A histidine in one of the target's helices lay at the heart of this site, with a lysine beside it and a tyrosine one turn along. The target was a glutaredoxin domain-containing protein, possibly just one domain of it, and the binder was a nanobody. All structures and effects on binding here were computed, not measured, and may be mistaken.

The target sequence: MLKLPIIKIYGANRCHKTQYYIHYFKSRNINFQFYDVEENEFYADELRNLYENRKLNFPTIVIGTKRLRNPKETEIGKELQKLTEK

The starting nanobody: EVQLQESGGGLVQAGGSLRLSCAASGSDLSDHFVGWYRQAPGKQREVVAVIAEGDSIFYVDSVKGRFTISRDNAKNTVYLQMNSLKPEDTAVYYCNVDDDDDDSDFEWGKGTLVTVSS

Predicted starting complex, target first:
Amino acid sequence: MLKLPIIKIYGANRCHKTQYYIHYFKSRNINFQFYDVEENEFYADELRNLYENRKLNFPTIVIGTKRLRNPKETEIGKELQKLTEK
Amino acid sequence: EVQLQESGGGLVQAGGSLRLSCAASGSDLSDHFVGWYRQAPGKQREVVAVIAEGDSIFYVDSVKGRFTISRDNAKNTVYLQMNSLKPEDTAVYYCNVDDDDDDSDFEWGKGTLVTVSS
Repeated sequence: MLKLPIIKIYGANRCHKTQYYIHYFKSRNINFQFYDVEENEFYADELRNLYENRKLNFPTIVIGTKRLRNPKETEIGKELQKLTEK
Repeated sequence: EVQLQESGGGLVQAGGSLRLSCAASGSDLSDHFVGWYRQAPGKQREVVAVIAEGDSIFYVDSVKGRFTISRDNAKNTVYLQMNSLKPEDTAVYYCNVDDDDDDSDFEWGKGTLVTVSS
């Protein structure tokens, strides 16, 4: 199976860490979808359903099947590297 | 509870420099994303610069090459060195930290005013 999965960012425009990751992916020409959970309750509920405690921790970044809750940049780099090695 | 205090603002002529400080008490900044924001009169607060855990850095295009964000973990302080200041940099500058909780309990500080005269 050879394809790059869709990358999803659940977060808020006001959040500097969310903004950091938006620019992180843009600057690397990596496609992603941004879901503003403060402006859209549907996306807030989606994020709540990803975790048993139902907390809205942002940013939450989904890369393929991996869900990264408030990740460090090195965690993101590792997951991107795994995708290119596949 | 984290308490953030911005300082270092003032009146400066275009082309000048200022160094802003973001000092924290109640929590350690060293393992957090710290962002500088600014809010000009009549405009929304915007992100200016971000320093990540491990000290990776992001700047918005309008300040790239002129502003430098840095961290001094011994002093639990994040700095914003602002060089080549322009009148459009005039704003109240705020710092804030990343939040593990979605409740949006962030309390913005008073900020520090930067006024750049032409």

We number both chains sequentially, without an antibody numbering scheme. In the starting model, the binder's Tyr37, Val47 and Val50 gathered around that histidine, His16. Its Phe33, Val50, Ala52, Ser56 and Phe58 lay against target Tyr20, and its Asp98 formed a salt bridge with target Lys17. Each variant was compared with the parent sequence, meaning the best design up to that point.

We begin with p.Asp99Thr, which left predicted affinity about level. This CDR3 position only grazed target Asn70, with or without its negative charge, so there seemed little to gain or lose. The parent sequence stayed.

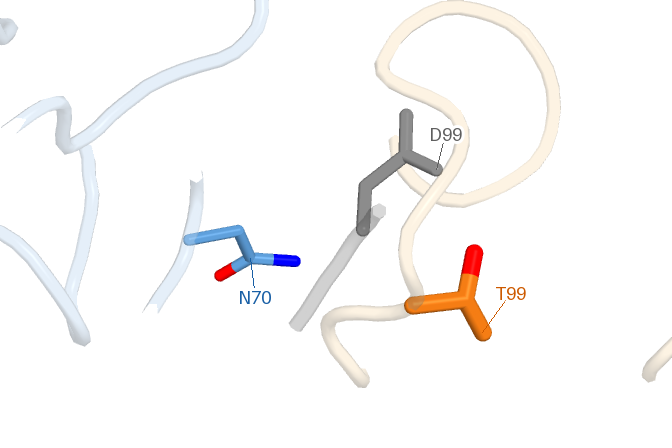
Here p.Asp99Thr is overlaid near target Asn70, with the old side chain gray, the new one orange and the target blue. Only one of the repeated predictions is pictured each time, with dashes for its possible hydrogen bonds; the text goes by what most predictions agree on, which may be fewer bonds.

With p.Phe33Tyr/p.Phe58Tyr/p.Asp98Val, predicted affinity fell, and the variant was dropped. The binder could no longer be placed reliably. Its Phe33 had rested among target Lys17, Tyr20 and Tyr21, where an added hydroxyl might fit poorly, and valine could not keep the salt bridge to Lys17. Either could have contributed.

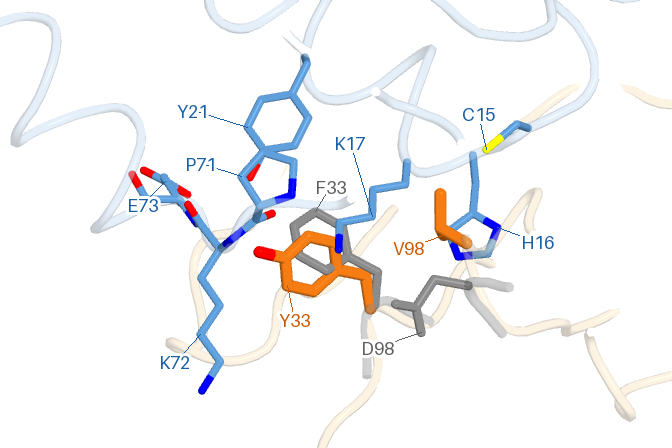
The replacements p.Phe33Tyr/p.Asp98Val are overlaid on the earlier pose near target Lys17 and Tyr21.

The variant p.Gly35Asn/p.Asp102Leu/p.Ser104Glu was predicted to be damaging and was set aside. No dependable complex emerged. Binder Asp102 and Ser104 had made little or no contact, while Gly35 sat at the edge of target His16, where adding a side chain may have caused crowding.

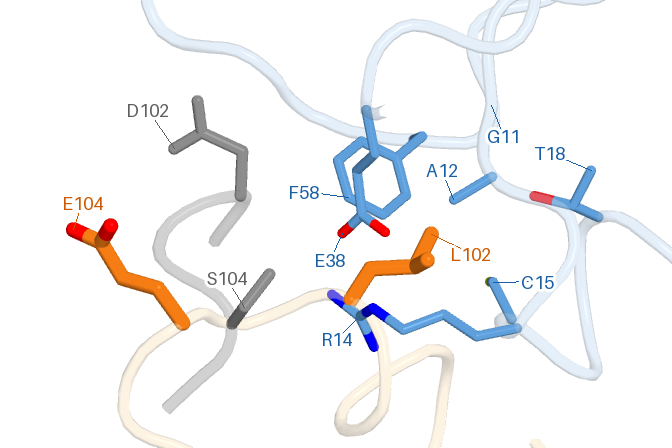
The replacements p.Asp102Leu/p.Ser104Glu are overlaid on the earlier pose near target Arg14, Glu38 and Phe58.

For p.Gly35Arg/p.Ser56Thr/p.Ser104Gly, predicted affinity fell as well, leaving the parent sequence in place. The pose was again uncertain. Arginine brought bulk and charge toward target His16, and threonine's branch might have disturbed the hydrogen bond from binder Ser56 to target Glu73.

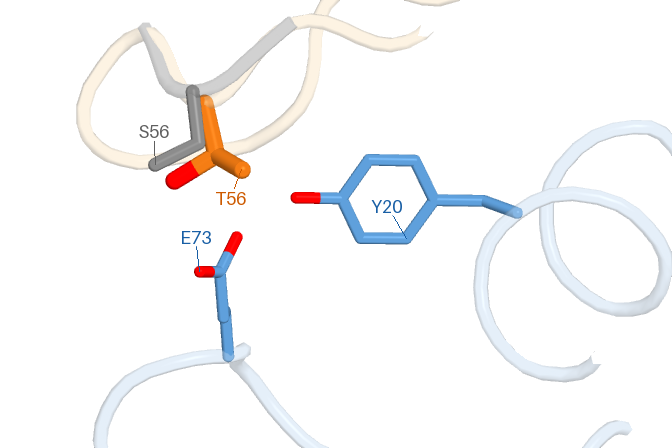
The replacement p.Ser56Thr is overlaid on the earlier pose beside target Tyr20 and Glu73.

Next came p.Phe58Tyr/p.Asp98Lys, and predicted affinity rose sharply. Binder Tyr58 lay against target Tyr20 and His23 just as phenylalanine had. Binder Lys98 gave up the salt bridge, but ran along target Cys15 and Lys17 and hydrogen-bonded to the backbone of the target's Phe58. Lysine's long hydrocarbon stem and donor tip offer a plausible explanation, although neither replacement was tested alone. This became the parent sequence.

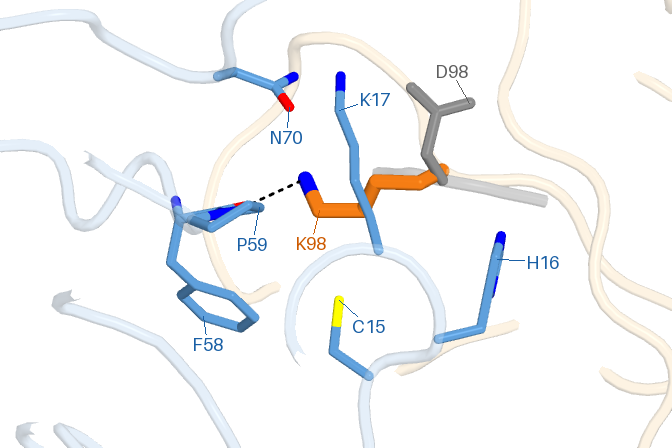
The replacement p.Asp98Lys appears among target Cys15, Lys17 and Phe58.

The CDR2 pair p.Ser56Tyr/p.Ile57Met was predicted to be severely damaging and was discarded. There was no trustworthy pose to inspect. Binder Ser56 had fitted against target Tyr20 while bonding to Glu73, a spot perhaps too tight for a ring; Ile57 had only skimmed Tyr20.

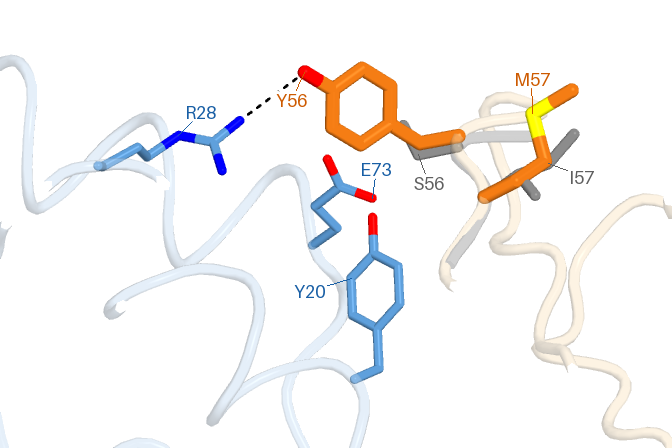
The replacements p.Ser56Tyr/p.Ile57Met appear near target Tyr20, Arg28 and Glu73.

On its own, p.Asp103Gly lowered predicted affinity and was not kept. The aspartate had brushed target Leu56 and Phe58, and glycine did the same while also brushing Arg14. Such faint contacts did not explain the loss, though glycine may have loosened CDR3.

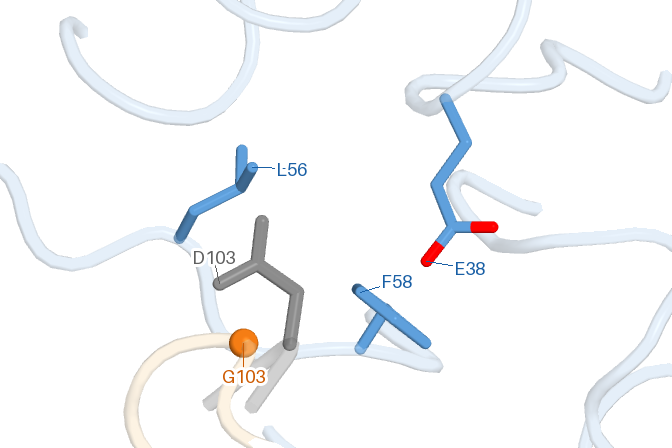
The replacement p.Asp103Gly appears near target Glu38, Leu56 and Phe58.

With p.Val34Ile/p.Tyr58Arg/p.Asp102Ser, predicted affinity fell steeply, and the parent sequence stood. The binding geometry became uncertain. Binder Val34 and Asp102 had been marginal to the interface, so suspicion fell on losing the Tyr58 ring that lay against target Tyr20 and His23.

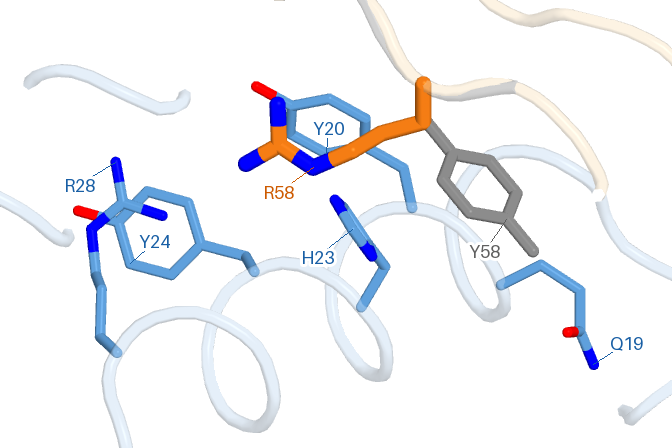
The replacement p.Tyr58Arg is overlaid on the earlier pose near target Gln19, Tyr20 and His23.

Then p.Asp99Thr returned, now beside Lys98, and was predicted to be advantageous. The binder's backbone at position 99 bonded to target Asn70 before and after, but Lys98 gained a hydrogen bond to target Asn57. Removing the adjacent negative charge may have freed the lysine, which would explain why the same replacement had been neutral earlier. It joined the parent sequence.

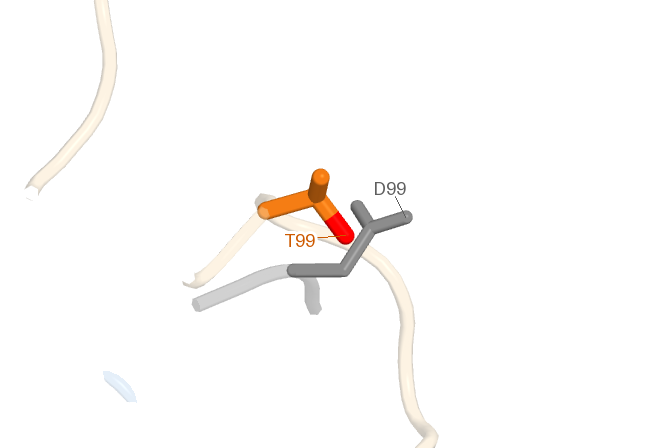
The replacement p.Asp99Thr is shown with no target residue close enough to draw.

The CDR1 replacement p.Phe33Met was predicted to be tolerated, with no clear gain, and was not adopted here. Flexible methionine kept the ring's contacts with target Lys17, Tyr20 and Tyr21 and also leaned on His16. Binder Lys98 settled against target Phe58, but the hydrogen bonds to target Asn57 and Asn70 disappeared, perhaps balancing the account.

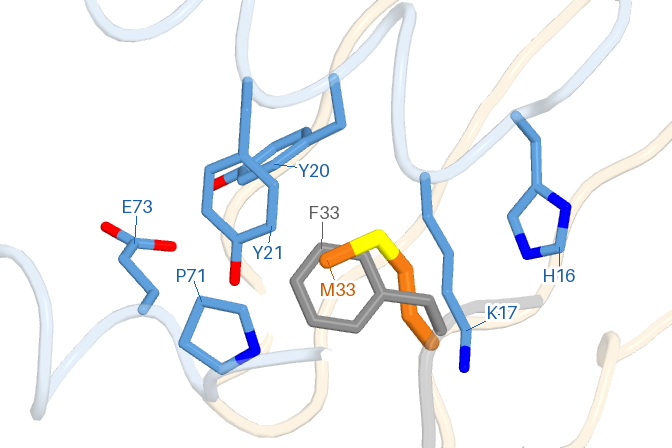
The replacement p.Phe33Met appears among target His16, Lys17, Tyr20 and Tyr21.

For p.Val34His/p.Tyr58Met/p.Asp103Ser, the prediction was a large fall in affinity, so the variant went no further. The binder found no convincing placement. Its position 58 had again lost the ring facing target Tyr20 and His23, but Val34, on the fringe of target His16, had also changed again, so the cause stayed open.

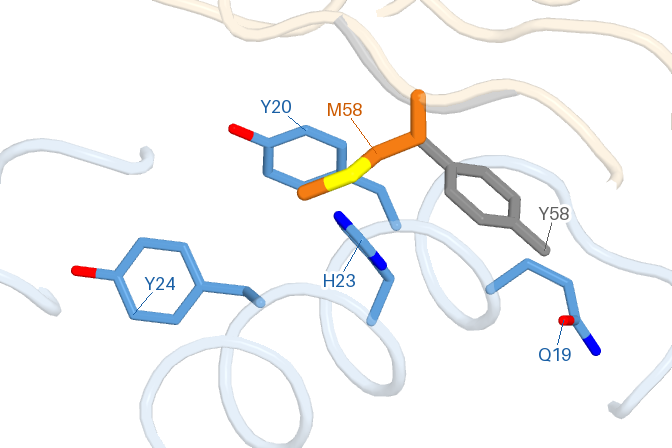
The replacement p.Tyr58Met is overlaid on the earlier pose near target Tyr20 and His23.

The single replacement p.Gly35His was predicted to be severely damaging and was rejected. This change alone was enough to leave the pose unresolved. Glycine had scarcely touched target His16, but its value probably lay in leaving room for that ring, which would also fit the earlier results with asparagine and arginine.

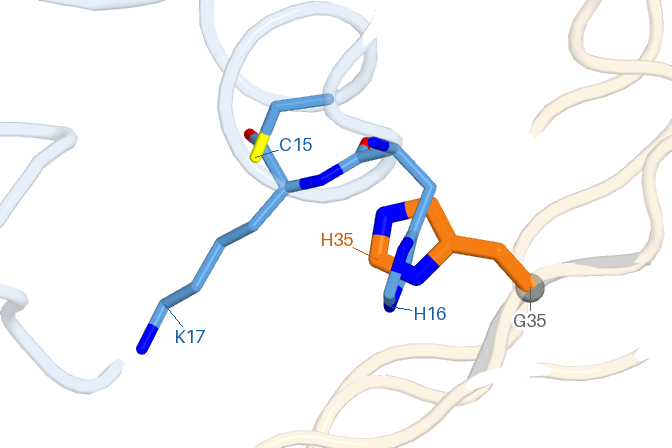
The replacement p.Gly35His is overlaid on the earlier pose beside target Cys15, His16 and Lys17.

With p.Asp28Phe/p.Phe33Met/p.Ser56Asn, predicted affinity rose, giving a new parent sequence. Binder Phe28 made no lasting contact, Met33 again reached target His16, and Asn56 preserved serine's contacts with target Tyr20 and Glu73. Binder Val47 and Tyr58 now engaged target Gln19, the latter by a hydrogen bond. Against that, bonds to target Arg14, Asn57 and Asn70 were lost, and binder Glu53 approached the like-charged target Glu73. A slight reseating may have helped, but no single replacement could take the credit.

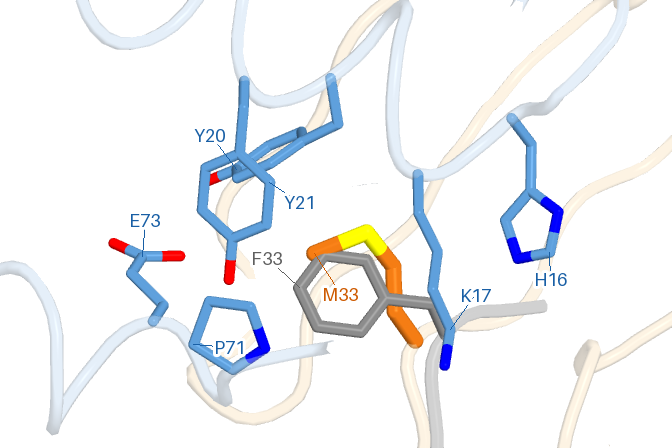
The replacement p.Phe33Met is shown with target His16, Lys17, Tyr20 and Tyr21.

The variant p.Gly35Thr/p.Asp101Gln/p.Asp102Gln brought a steep fall in predicted affinity and was abandoned. The model could not settle on a complex. Threonine probably intruded on the space beside target His16, and binder Asp102, which had rested against target Lys55, lost a complementary charge.

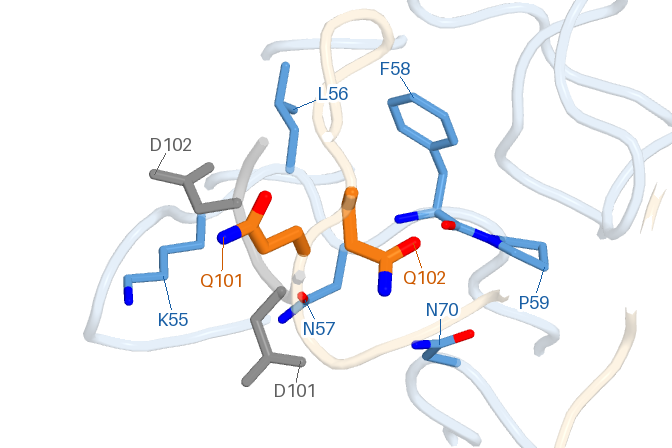
The replacements p.Asp101Gln/p.Asp102Gln are overlaid on the earlier pose near target Lys55, Asn57 and Asn70.

After p.Ser104Arg, predicted affinity held roughly steady, and so did the parent sequence. The serine's backbone bond to target Arg14 vanished, and the new arginine came near target Arg48, a like charge. Meanwhile binder Glu53 no longer crowded target Glu73, which may have offset those costs.

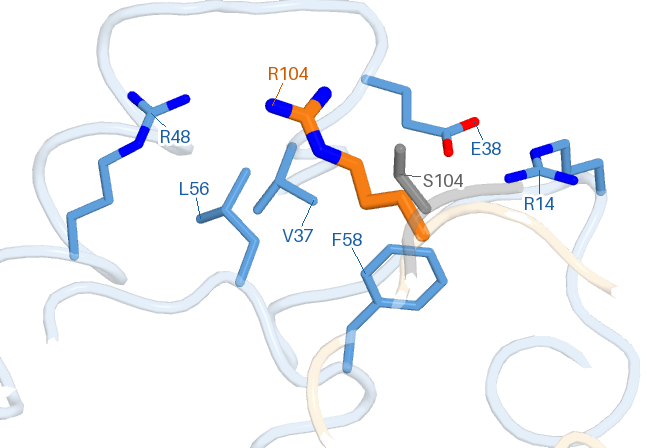
The replacement p.Ser104Arg appears near target Arg14, Glu38 and Arg48.

The CDR3 variant p.Lys98Ser/p.Ser104Asn/p.Phe106Asp was predicted to be highly damaging and was not retained. Binder Lys98 and Phe106 had both lain against target Cys15 and Phe58, with Phe106 also covering Arg14. Now Ser98 merely grazed target His16, Asn104 and Asp106 made no stable contact, and the contacts with target Gln19 went too. Short polar side chains apparently could not cover this patch.

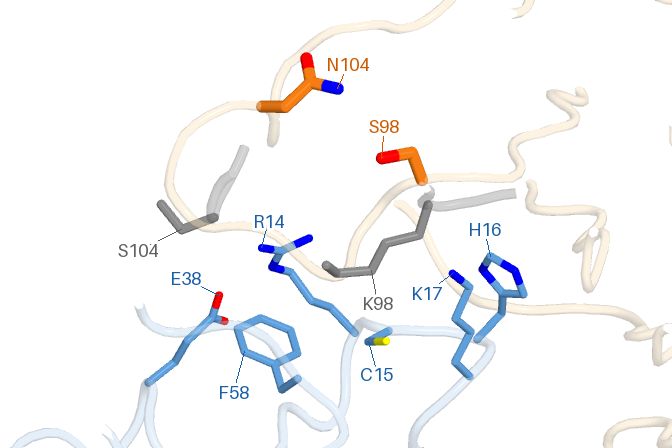
The replacements p.Lys98Ser/p.Ser104Asn appear near target Arg14, Cys15, His16 and Phe58.

Predicted affinity fell heavily with p.Asn96Gln/p.Asp101Tyr/p.Asp102Ile, which left the parent sequence unchanged. No credible pose remained. Lengthening binder Asn96 might have crowded target His16, while the other replacements put bulky, uncharged groups near the polar target residues Lys55, Asn57 and Asn70.

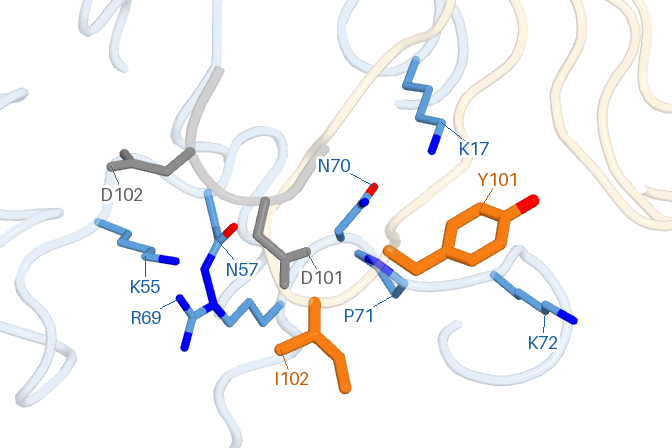
The replacements p.Asp101Tyr/p.Asp102Ile are overlaid on the earlier pose near target Lys55, Asn57 and Asn70.

The variant p.Ala52Ser/p.Gly54Leu/p.Asp103Gly was predicted to be advantageous and was carried forward. Binder Ser52 stayed against target Tyr20 and added a hydrogen bond to Glu73, while Leu54 reached target Glu73 and Thr74, which glycine had not. Binder Asp31 gained a backbone bond to target Lys72, though Val97 and Ser104 lost theirs to target Lys17 and Arg14. Gly103 made no lasting contact and had been unfavorable alone in an earlier parent sequence, so the CDR2 pair was the likelier source of the gain.

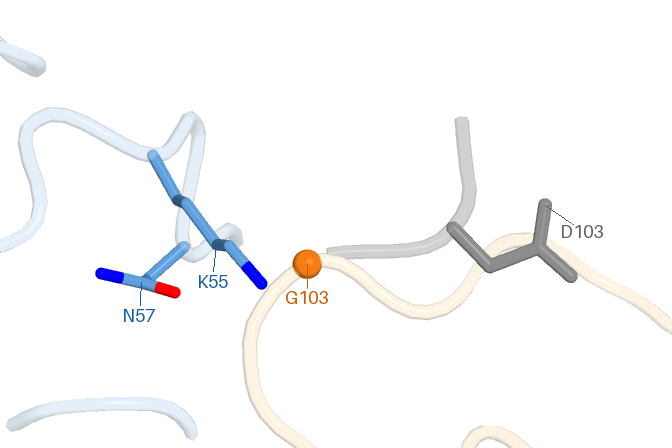
The replacement p.Asp103Gly is overlaid on the new pose near target Lys55 and Asn57.

That variant was the best overall, with a confidently modelled interface and predicted affinity far above the start. It carried p.Asp28Phe/p.Phe33Met/p.Ala52Ser/p.Gly54Leu/p.Ser56Asn/p.Phe58Tyr/p.Asp98Lys/p.Asp99Thr/p.Asp103Gly.

The final sequence: EVQLQESGGGLVQAGGSLRLSCAASGSFLSDHMVGWYRQAPGKQREVVAVISELDNIYYVDSVKGRFTISRDNAKNTVYLQMNSLKPEDTAVYYCNVKTDDDGSDFEWGKGTLVTVSS

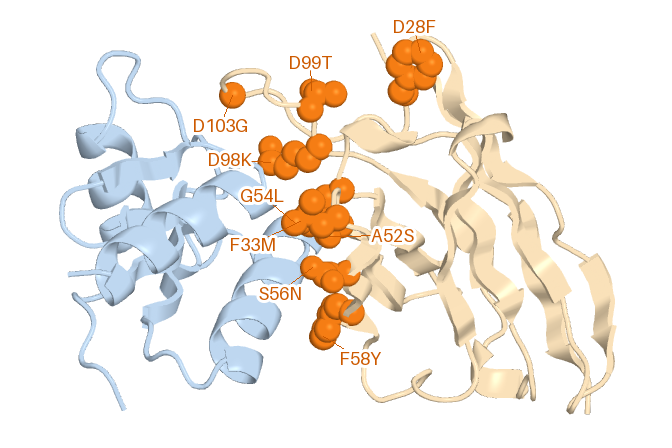
The whole final complex is shown with the target pale blue, the binder pale orange and the changed side chains as orange spheres.

So what did this target want? The predictions favored enclosing its His16 with binder Tyr37, Val47 and Val50, with glycine at 35 leaving room. Along target Lys17, Tyr20 and Tyr21, they accepted a hydrophobic phenylalanine or methionine at 33. They favored a ring at 58, where tyrosine met target His23 and bonded to Gln19. Around target Glu73, the best design used small hydrogen-bond donors at 52 and 56 and leucine at 54. Over target Cys15 and its neighbors, it used a long lysine at 98, supported by an uncharged threonine at 99, and phenylalanine at 106.

The clearest thing to avoid was a side chain at binder position 35. Less certainly, since these changes came in groups, the predictions argued against a bulky or branched residue at 56, losing the ring at 58, replacing Asp102, and short polar residues at 98 and 106.